# A nanobody against Denitrovibrio FliJ

Target, the flagellar FliJ protein from Denitrovibrio (possibly one domain of it): MKATTLYKYGKKVELAEEMYHQKVALLERQKKILNRLKTTQIIKTGWFQKKRQLELTERLQCKVDRNEIIVKKLLKLKDKYIEDFKYQREACGLIDHTFIDKFYEDKA

Starting nanobody (VHH): QVQLQESGGGLVQAGGSLRLSCAASGNIFDFIAMGWYRQAPGKEREFVAAISYVGRTGYADSVKGRFTISRDNAKNTVYLQMNSLKPEDTAVYYCASPFLGYWGQGTQVTVSS

The two are predicted to dock like this:
């Protein structure tokens, strides 16, 4: 049935949207913590404390780098699902995609 | 079949407030974004506000800071709280499921000076 098919494609868009924004939020929190770690290194006193903070900073940097890649992949998946949904909408006579473009176009 | 029924429209003085409601029948409310549109006499229908299933919202620039969209998924209902109303807000307000192309019949909002 037409409505059931569009509903399934719309659900995929909503799920990809949620996954993308959840990962973006995580990445932003990690970047904030990473920045604090880098700026506080200047005022630390002990060599063992400096070594430990450098190790934590390096591990967080690796997580940030990995999550930047994942965020890019999720954005591409979301854009693909949006294109698939637009195709199915057009097959059902819905040719105005202005709402999708305004609301789901992710540019923060 | 899906039906969208708006309510809460009426006449209000400038500066006043109204709360519109949109009740959705059927089982398509879940995982689907909902929105509000309006059409003033002699003008094209324009976007007002939308809310995703998970609560992300978007607004037209002309209503930001004055209107708030919300949803109650347990009641299959979307709300539009309209504050600091201006005569320019006078229009028929439509609830919509733009993903699926469903539209309500509209509710009149009239803001007098």
């Amino acid at each position: 049935m037409k409505a059931t098919t569009l509903y399934k494609y719309g659900k995929k868009v909503e799920l990809a949207e949620e996954m993308y924004h959840q990962k973006v939020a995580l990445l932003e929190r990690q970047k904030k913590i990473l920045n604090r770690l880098k700026t506080t290194q200047i005022i630390k006193t002990g060599w063992f404390q400096k070594k430990r903070q450098l190790e934590l900073t390096e591990r967080l940097q690796c997580k940030v780098d990995r999550n930047e890649i994942i965020v890019k992949k999720l954005l591409k998946l979301k854009d693909k699902y949006i294109e698939d949904f637009k195709y199915q909408r057009e097959a059902c006579g819905l040719i105005d995609h202005t709402f999708i473009d305004k609301f789901y176009e992710d540019k923060a | 079949q899906v039906q969208l029924q708006e309510s809460g429209g009426g006449l209000v003085q400038a500066g006043g407030s109204l709360r519109l409601s949109c009740a959705a029948s059927g089982n398509i409310f879940d995982f689907i974004a909902m929105g509000w549109y309006r059409q003033a006499p002699g003008k094209e229908r324009e976007f007002v506000a939308a809310i995703s299933y998970v609560g992300r919202t978007g607004y037209a620039d002309s209503v930001k800071g004055r209107f708030t969209i919300s949803r109650d998924n347990a009641k299959n209902t979307v709300y539009l709280q309209m504050n600091s109303l201006k005569p320019e807000d006078t229009a028929v307000y439509y609830c919509a499921s733009p993903f699926l192309g469903y539209w309500g019949q509209g509710t009149q909002v009239t803001v007098s000076s």

The site was almost entirely helical. One side presented target Leu6, Tyr7 and Lys11, followed by Glu14, Glu17, Glu18 and His21. The other presented Phe85, Arg89 and a cluster of Phe99, Phe103 and Tyr104. The nanobody approached it with all three CDR loops.

Residues are numbered sequentially along each chain, not by an antibody scheme, and substitutions always refer to the binder. All structures and binding effects described here were computed, and none was measured. Each trial was compared with the working design, the best one up to that point.

## The aromatic cluster and its surroundings

The first trial combined A33R in CDR1 with S52Y in CDR2, and computed binding went down sharply. Binder Ala33 had rested against target Phe99 and Tyr104, with a backbone hydrogen bond to Glu14, while binder Ser52 lay against target Phe103. The variant could not be placed with confidence. Two large side chains may have crowded a close fit, though their effects could not be separated.

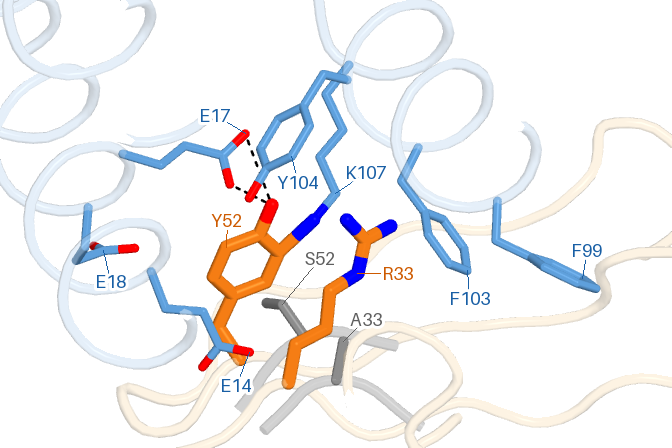
A33R and S52Y near target Glu14, Phe99, Phe103 and Tyr104, with old side chains in gray, new ones in orange and target residues in blue. Each close-up shows one of several predicted models, with close polar atoms joined by dashes; some don't hold up in repeat predictions, and the text doesn't count them.

L100G, in CDR3, left predicted affinity about the same. The leucine had packed against target Leu6 and Tyr7, whereas glycine only grazed Arg89 and Leu94. Binder Phe99 also lost some packing, but framework Tyr37 and Phe47 reached target Phe99 and Lys102, and binder Arg56 bonded to the backbone of target Phe103. These gains may have offset the losses. The leucine stayed.

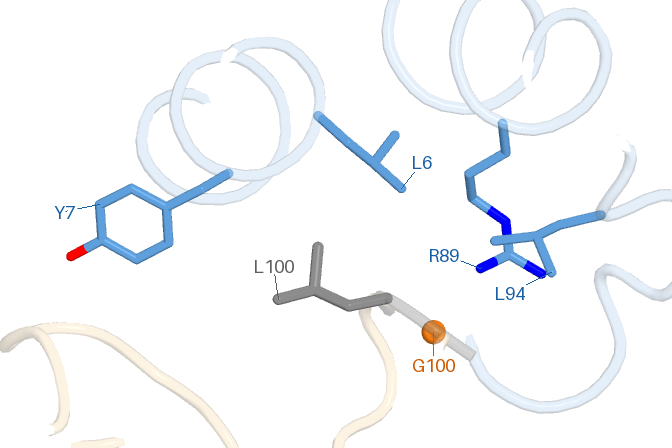
L100G beside target Leu6, Tyr7, Arg89 and Leu94.

For S52T with P98I, the predicted effect was negative. Besides Ser52, this replaced CDR3 Pro98, which touched target Phe99 and made a backbone hydrogen bond to Arg89. No reliable pose emerged. Both new side chains branch close to the backbone, which could be awkward in a tight space, and losing proline may have loosened the loop.

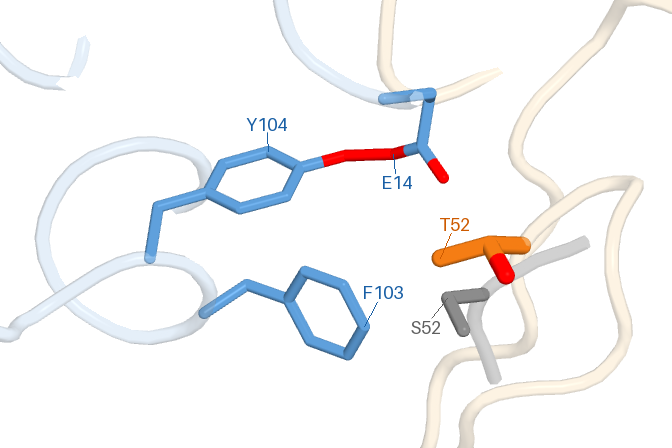
S52T near target Glu14, Phe103 and Tyr104.

A33Y on its own gave lower predicted affinity. An aromatic ring might seem a natural partner for target Phe99 and Tyr104, but the binding geometry became uncertain. Alanine's methyl group already reached those rings, so there was probably little room for more.

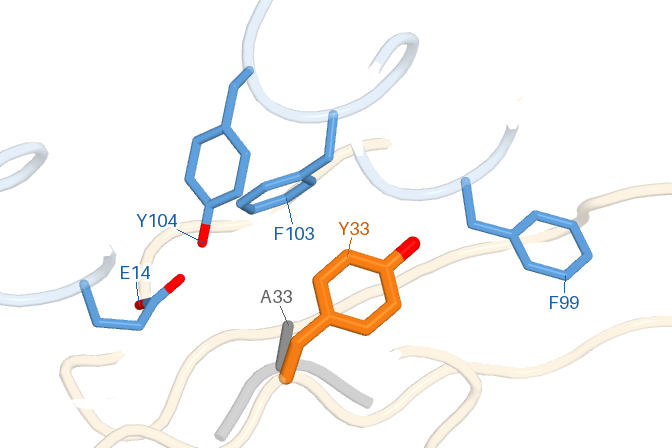
A33Y among target Glu14, Phe99, Phe103 and Tyr104.

G58E, in CDR2, was computed to be unfavorable. The glycine had only brushed target Phe103, and the glutamate variant had no dependable placement. A carboxylate may be a poor neighbor for that ring and the nearby backbone carbonyls.

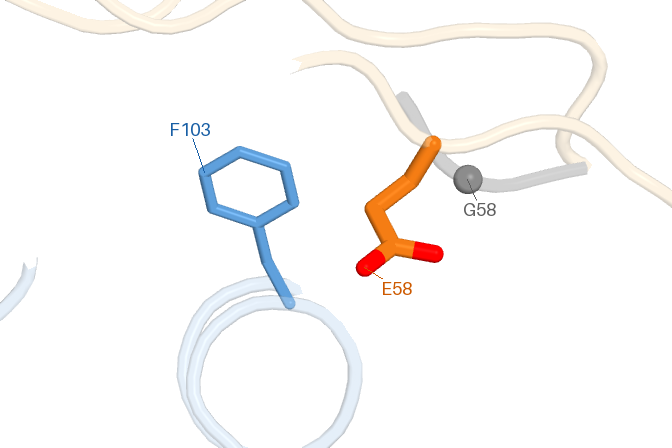
G58E next to target Phe103.

Computed binding also fell with S52Y and T57Y together. Both CDR2 positions faced target Phe103, the serine closely and the threonine marginally. The prediction did not settle on a complex, so it offered no evidence that the added rings could stack there.

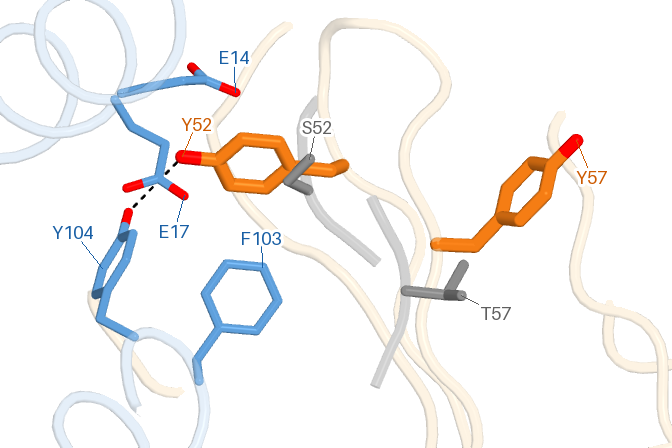
S52Y and T57Y near target Glu14, Glu17, Phe103 and Tyr104.

Pairing A33S with A50L had a negative predicted effect. Both alanines had contacted target Phe99, and CDR2 Ala50 also met Phe103. With the pose unresolved, either a hydroxyl against a nonpolar surface or the bulk of leucine could have been responsible.

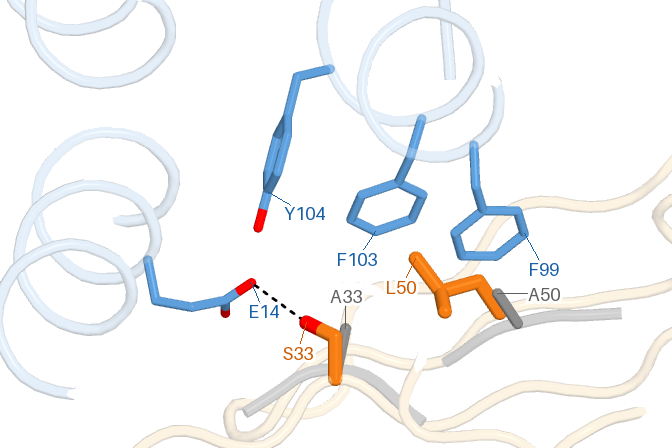
A33S and A50L near target Glu14, Phe99, Phe103 and Tyr104.

## CDR3 and the polar edge of CDR2

With L100G and G101I, predicted affinity was much lower, and the nanobody had no well-defined position. Binder Gly101 had made only glancing contact with target Leu94. Since L100G alone had been neutral on this same design, the isoleucine or its combination with glycine was the likely cause, perhaps by restricting the turn of CDR3.

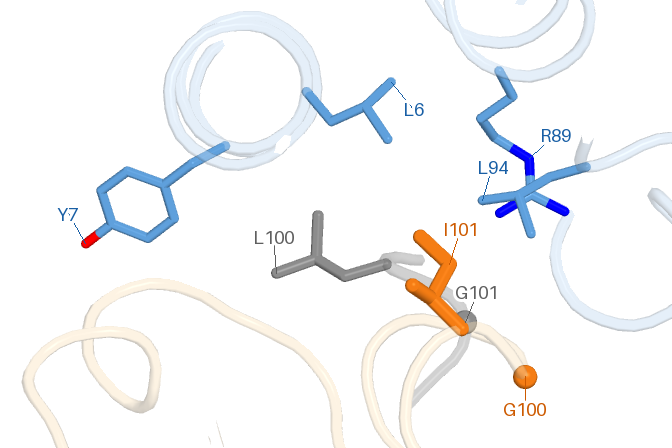
L100G and G101I, laid onto the earlier design's pose, near target Leu6, Tyr7, Arg89 and Leu94.

R56P with P98E sent computed binding down. CDR2 Arg56 had formed a salt bridge with target Glu17 and leaned on His21, and proline cannot supply that charge. Glutamate at binder position 98 also put a charge where proline had met target Phe99. No trustworthy pose was available to tell these explanations apart.

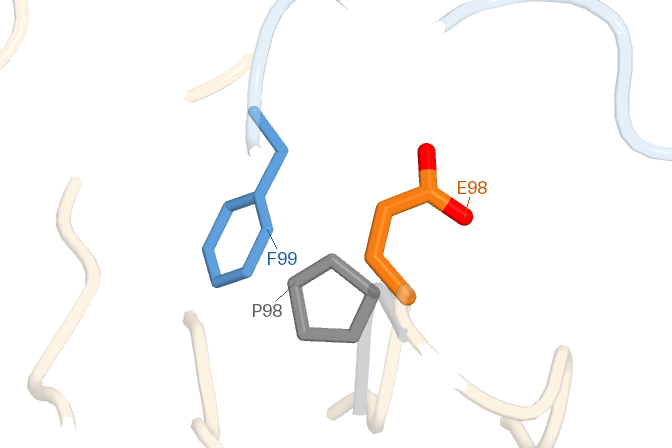
P98E beside target Phe99.

The predicted effect of L100F was positive. Phenylalanine kept the leucine's contacts with target Leu6 and Tyr7 and extended to Phe85. The larger ring apparently bridged nonpolar surfaces on both sides of the site. This variant became the working design.

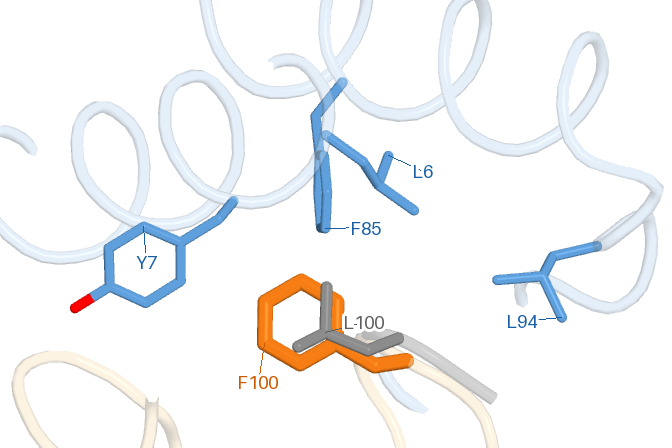
L100F among target Leu6, Tyr7, Phe85 and Leu94.

P98N was computed to be unfavorable. Asparagine preserved the proline's contacts with target Phe99 and Arg89, added packing on Phe85 and formed a hydrogen bond to Tyr104. Binder Ala33 and Tyr37 gained contacts too. However, the backbone hydrogen bonds from binder Ala33 to target Glu14 and from binder Phe99 to target Arg89 disappeared. The new contacts seemingly did not repay that rearrangement or the loss of proline's rigidity.

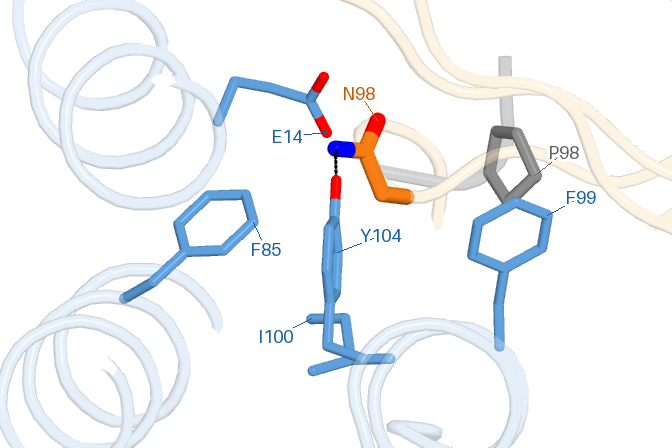
P98N near target Glu14, Phe85, Phe99, Ile100 and Tyr104.

Computed binding dropped steeply with R56S. In the working design, the arginine paired with target Glu17, lay along His21 and hydrogen-bonded to the backbone of Phe103. The serine variant could not be positioned reliably. A short, neutral side chain presumably could not tie those parts of the target together.

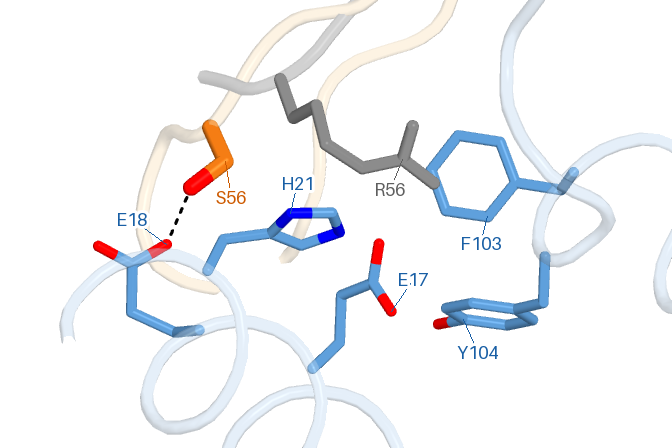
R56S near target Glu17, Glu18, His21 and Phe103.

For Y53S with F99A, predicted affinity was higher. CDR2 Tyr53 had scarcely reached target Glu14, whereas serine hydrogen-bonded to it through both side chain and backbone. Binder Phe99 had contacted target Gly10, Glu14, Phe85, Phe99, Ile100 and Tyr104. Alanine retained only the packing on the two phenylalanines and the backbone bond to Arg89.

Binder Ser52 regained contact with target Phe103, while binder Asp30, Ala33 and Pro98 lost backbone hydrogen bonds. Smaller side chains may have let the loops seat differently, with serine satisfying the glutamate, but neither substitution was tested alone. Both were carried forward.

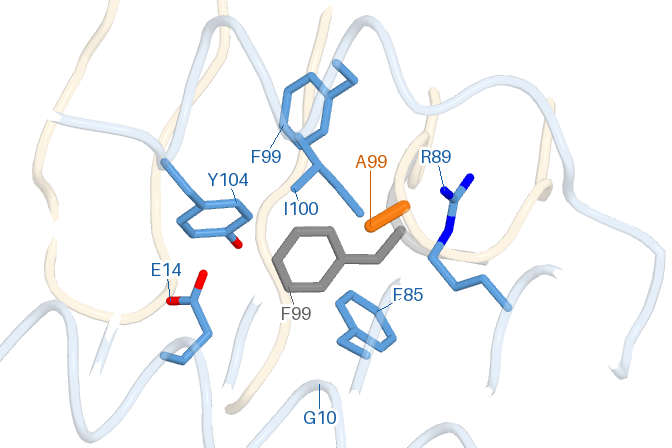
F99A near target Gly10, Glu14, Phe85, Arg89, Phe99, Ile100 and Tyr104.

## The flanks at Glu17, Tyr7 and Phe103

R56N with F100E had a strongly negative predicted effect. The pair removed the charge facing target Glu17 and replaced the ring against Leu6, Tyr7 and Phe85 with a carboxylate. The modelled arrangement was unreliable, and either change could plausibly have undone it.

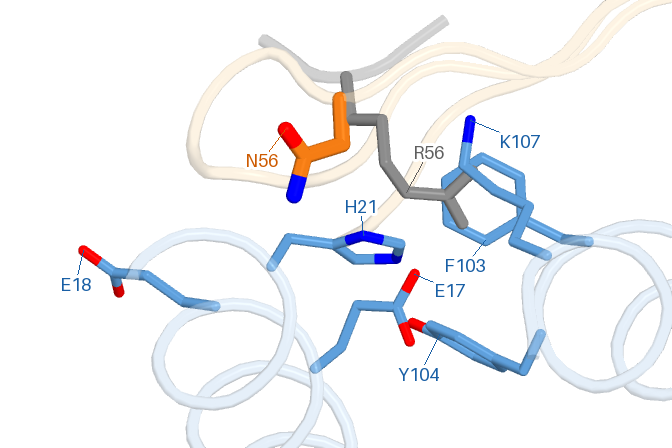
R56N near target Glu17, Glu18, His21 and Phe103.

A50V with R56K was computed to be highly unfavorable. Valine still touched target Phe99 and Phe103. Lysine kept the salt bridge to Glu17 and the backbone bond to Phe103, but packed on Phe103 instead of His21. Framework Phe47 lost contact with target Phe99. These modest differences did not account for so large a drop, which showed that similar contacts need not mean similar predicted affinity.

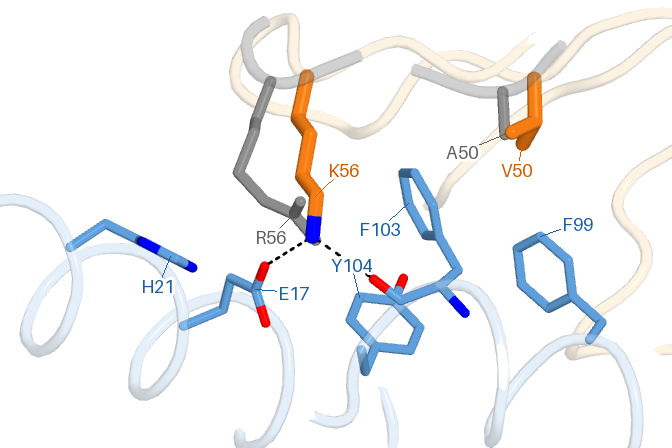
R56K and A50V near target Glu17, His21, Phe99 and Phe103.

After A99Y, predicted affinity was far lower. Alanine had sat against target Phe85 and Phe99 while its backbone bonded to Arg89, and the tyrosine variant gave no credible pose. Phenylalanine had fitted here earlier, so size alone was an incomplete explanation. The hydroxyl may have been hard to bury, or the fit with binder Ser53 may have left less space.

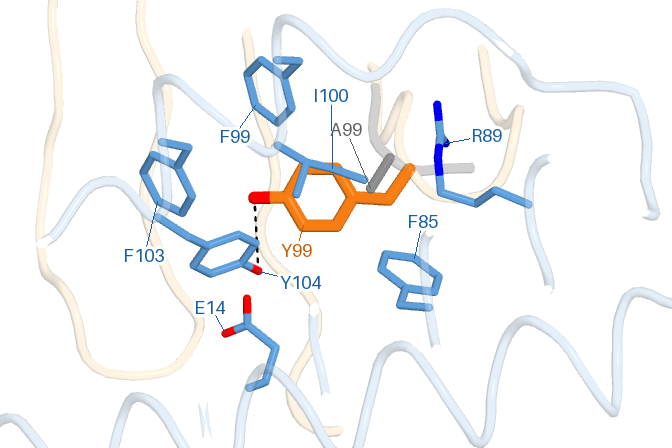
A99Y among target Glu14, Phe85, Arg89, Phe99, Ile100 and Tyr104.

V54I with F100G brought computed binding down by a wide margin. CDR2 Ile54 touched target Glu18 as valine had. Glycine gave up Leu6, Tyr7 and Phe85 for a faint contact with Leu94, and the nanobody shifted. Binder Phe31 left target Tyr7 and binder Ala99 left target Phe99, although Tyr37 reached the latter.

The missing ring was the likelier cause, but it was not isolated. Glycine had been tolerated while binder position 99 held phenylalanine, so CDR3 may have needed at least one large nonpolar anchor.

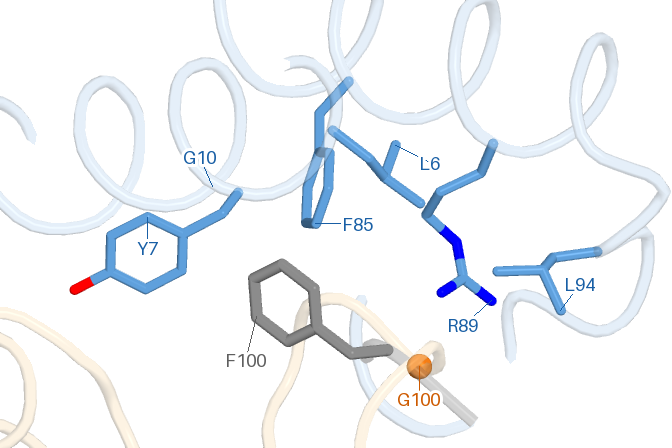
F100G near target Leu6, Tyr7, Phe85, Arg89 and Leu94.

With V54A and G58K, computed binding went up. Alanine maintained the contact with target Glu18. Where glycine had hardly touched the target, lysine packed along Phe103 and hydrogen-bonded to the backbones of Lys102 and Phe103, while framework Phe47 lost its contact with target Phe99. An amine can donate to backbone carbonyls, which could explain the contrast with glutamate at this position, though V54A may also have contributed. Both substitutions were kept.

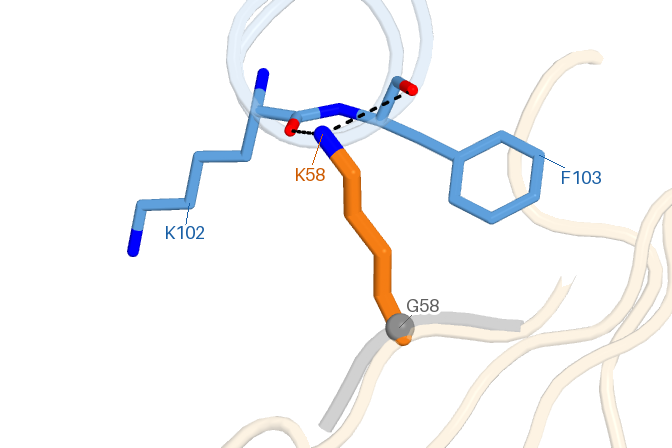
G58K beside target Lys102 and Phe103.

## What the site favored

That last variant was the best overall, carrying Y53S, V54A, G58K, F99A and L100F. Its predicted affinity was far higher than that of the start, and its interface was modelled with moderate confidence.

Final nanobody: QVQLQESGGGLVQAGGSLRLSCAASGNIFDFIAMGWYRQAPGKEREFVAAISSAGRTKYADSVKGRFTISRDNAKNTVYLQMNSLKPEDTAVYYCASPAFGYWGQGTQVTVSS

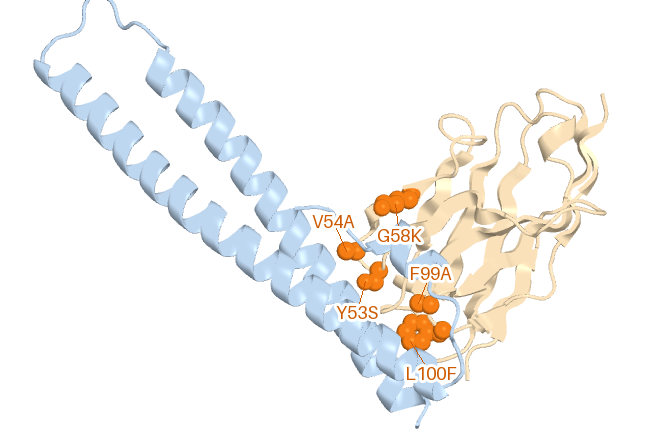
The final complex, with the target in pale blue, the binder in pale orange and side chains that differ from the start as orange spheres.

The predictions favored an aromatic anchor at binder position 100, spanning target Leu6, Tyr7 and Phe85, with CDR1 Ile28, Phe31 and Ile32 also covering Tyr7. Against target Phe99 and Phe103, they favored compact residues: Ala33, Ala50, Ser52 and Pro98. Alanine at 99, which kept a backbone bond to target Arg89, was favored together with a serine at 53 that bonded to target Glu14.

On the polar side, the preferred binder residues were arginine at 56, facing target Glu17 and His21, and lysine at 58, reaching the backbone of target Lys102 and Phe103, accompanied by alanine at 54.

The predictions argued against tyrosine at 33 or 99, glutamate at 58, asparagine at 98 and serine at 56. Enlarging positions 50 or 52 and stripping the ring from 100 were also disfavored, though only in combination with other substitutions.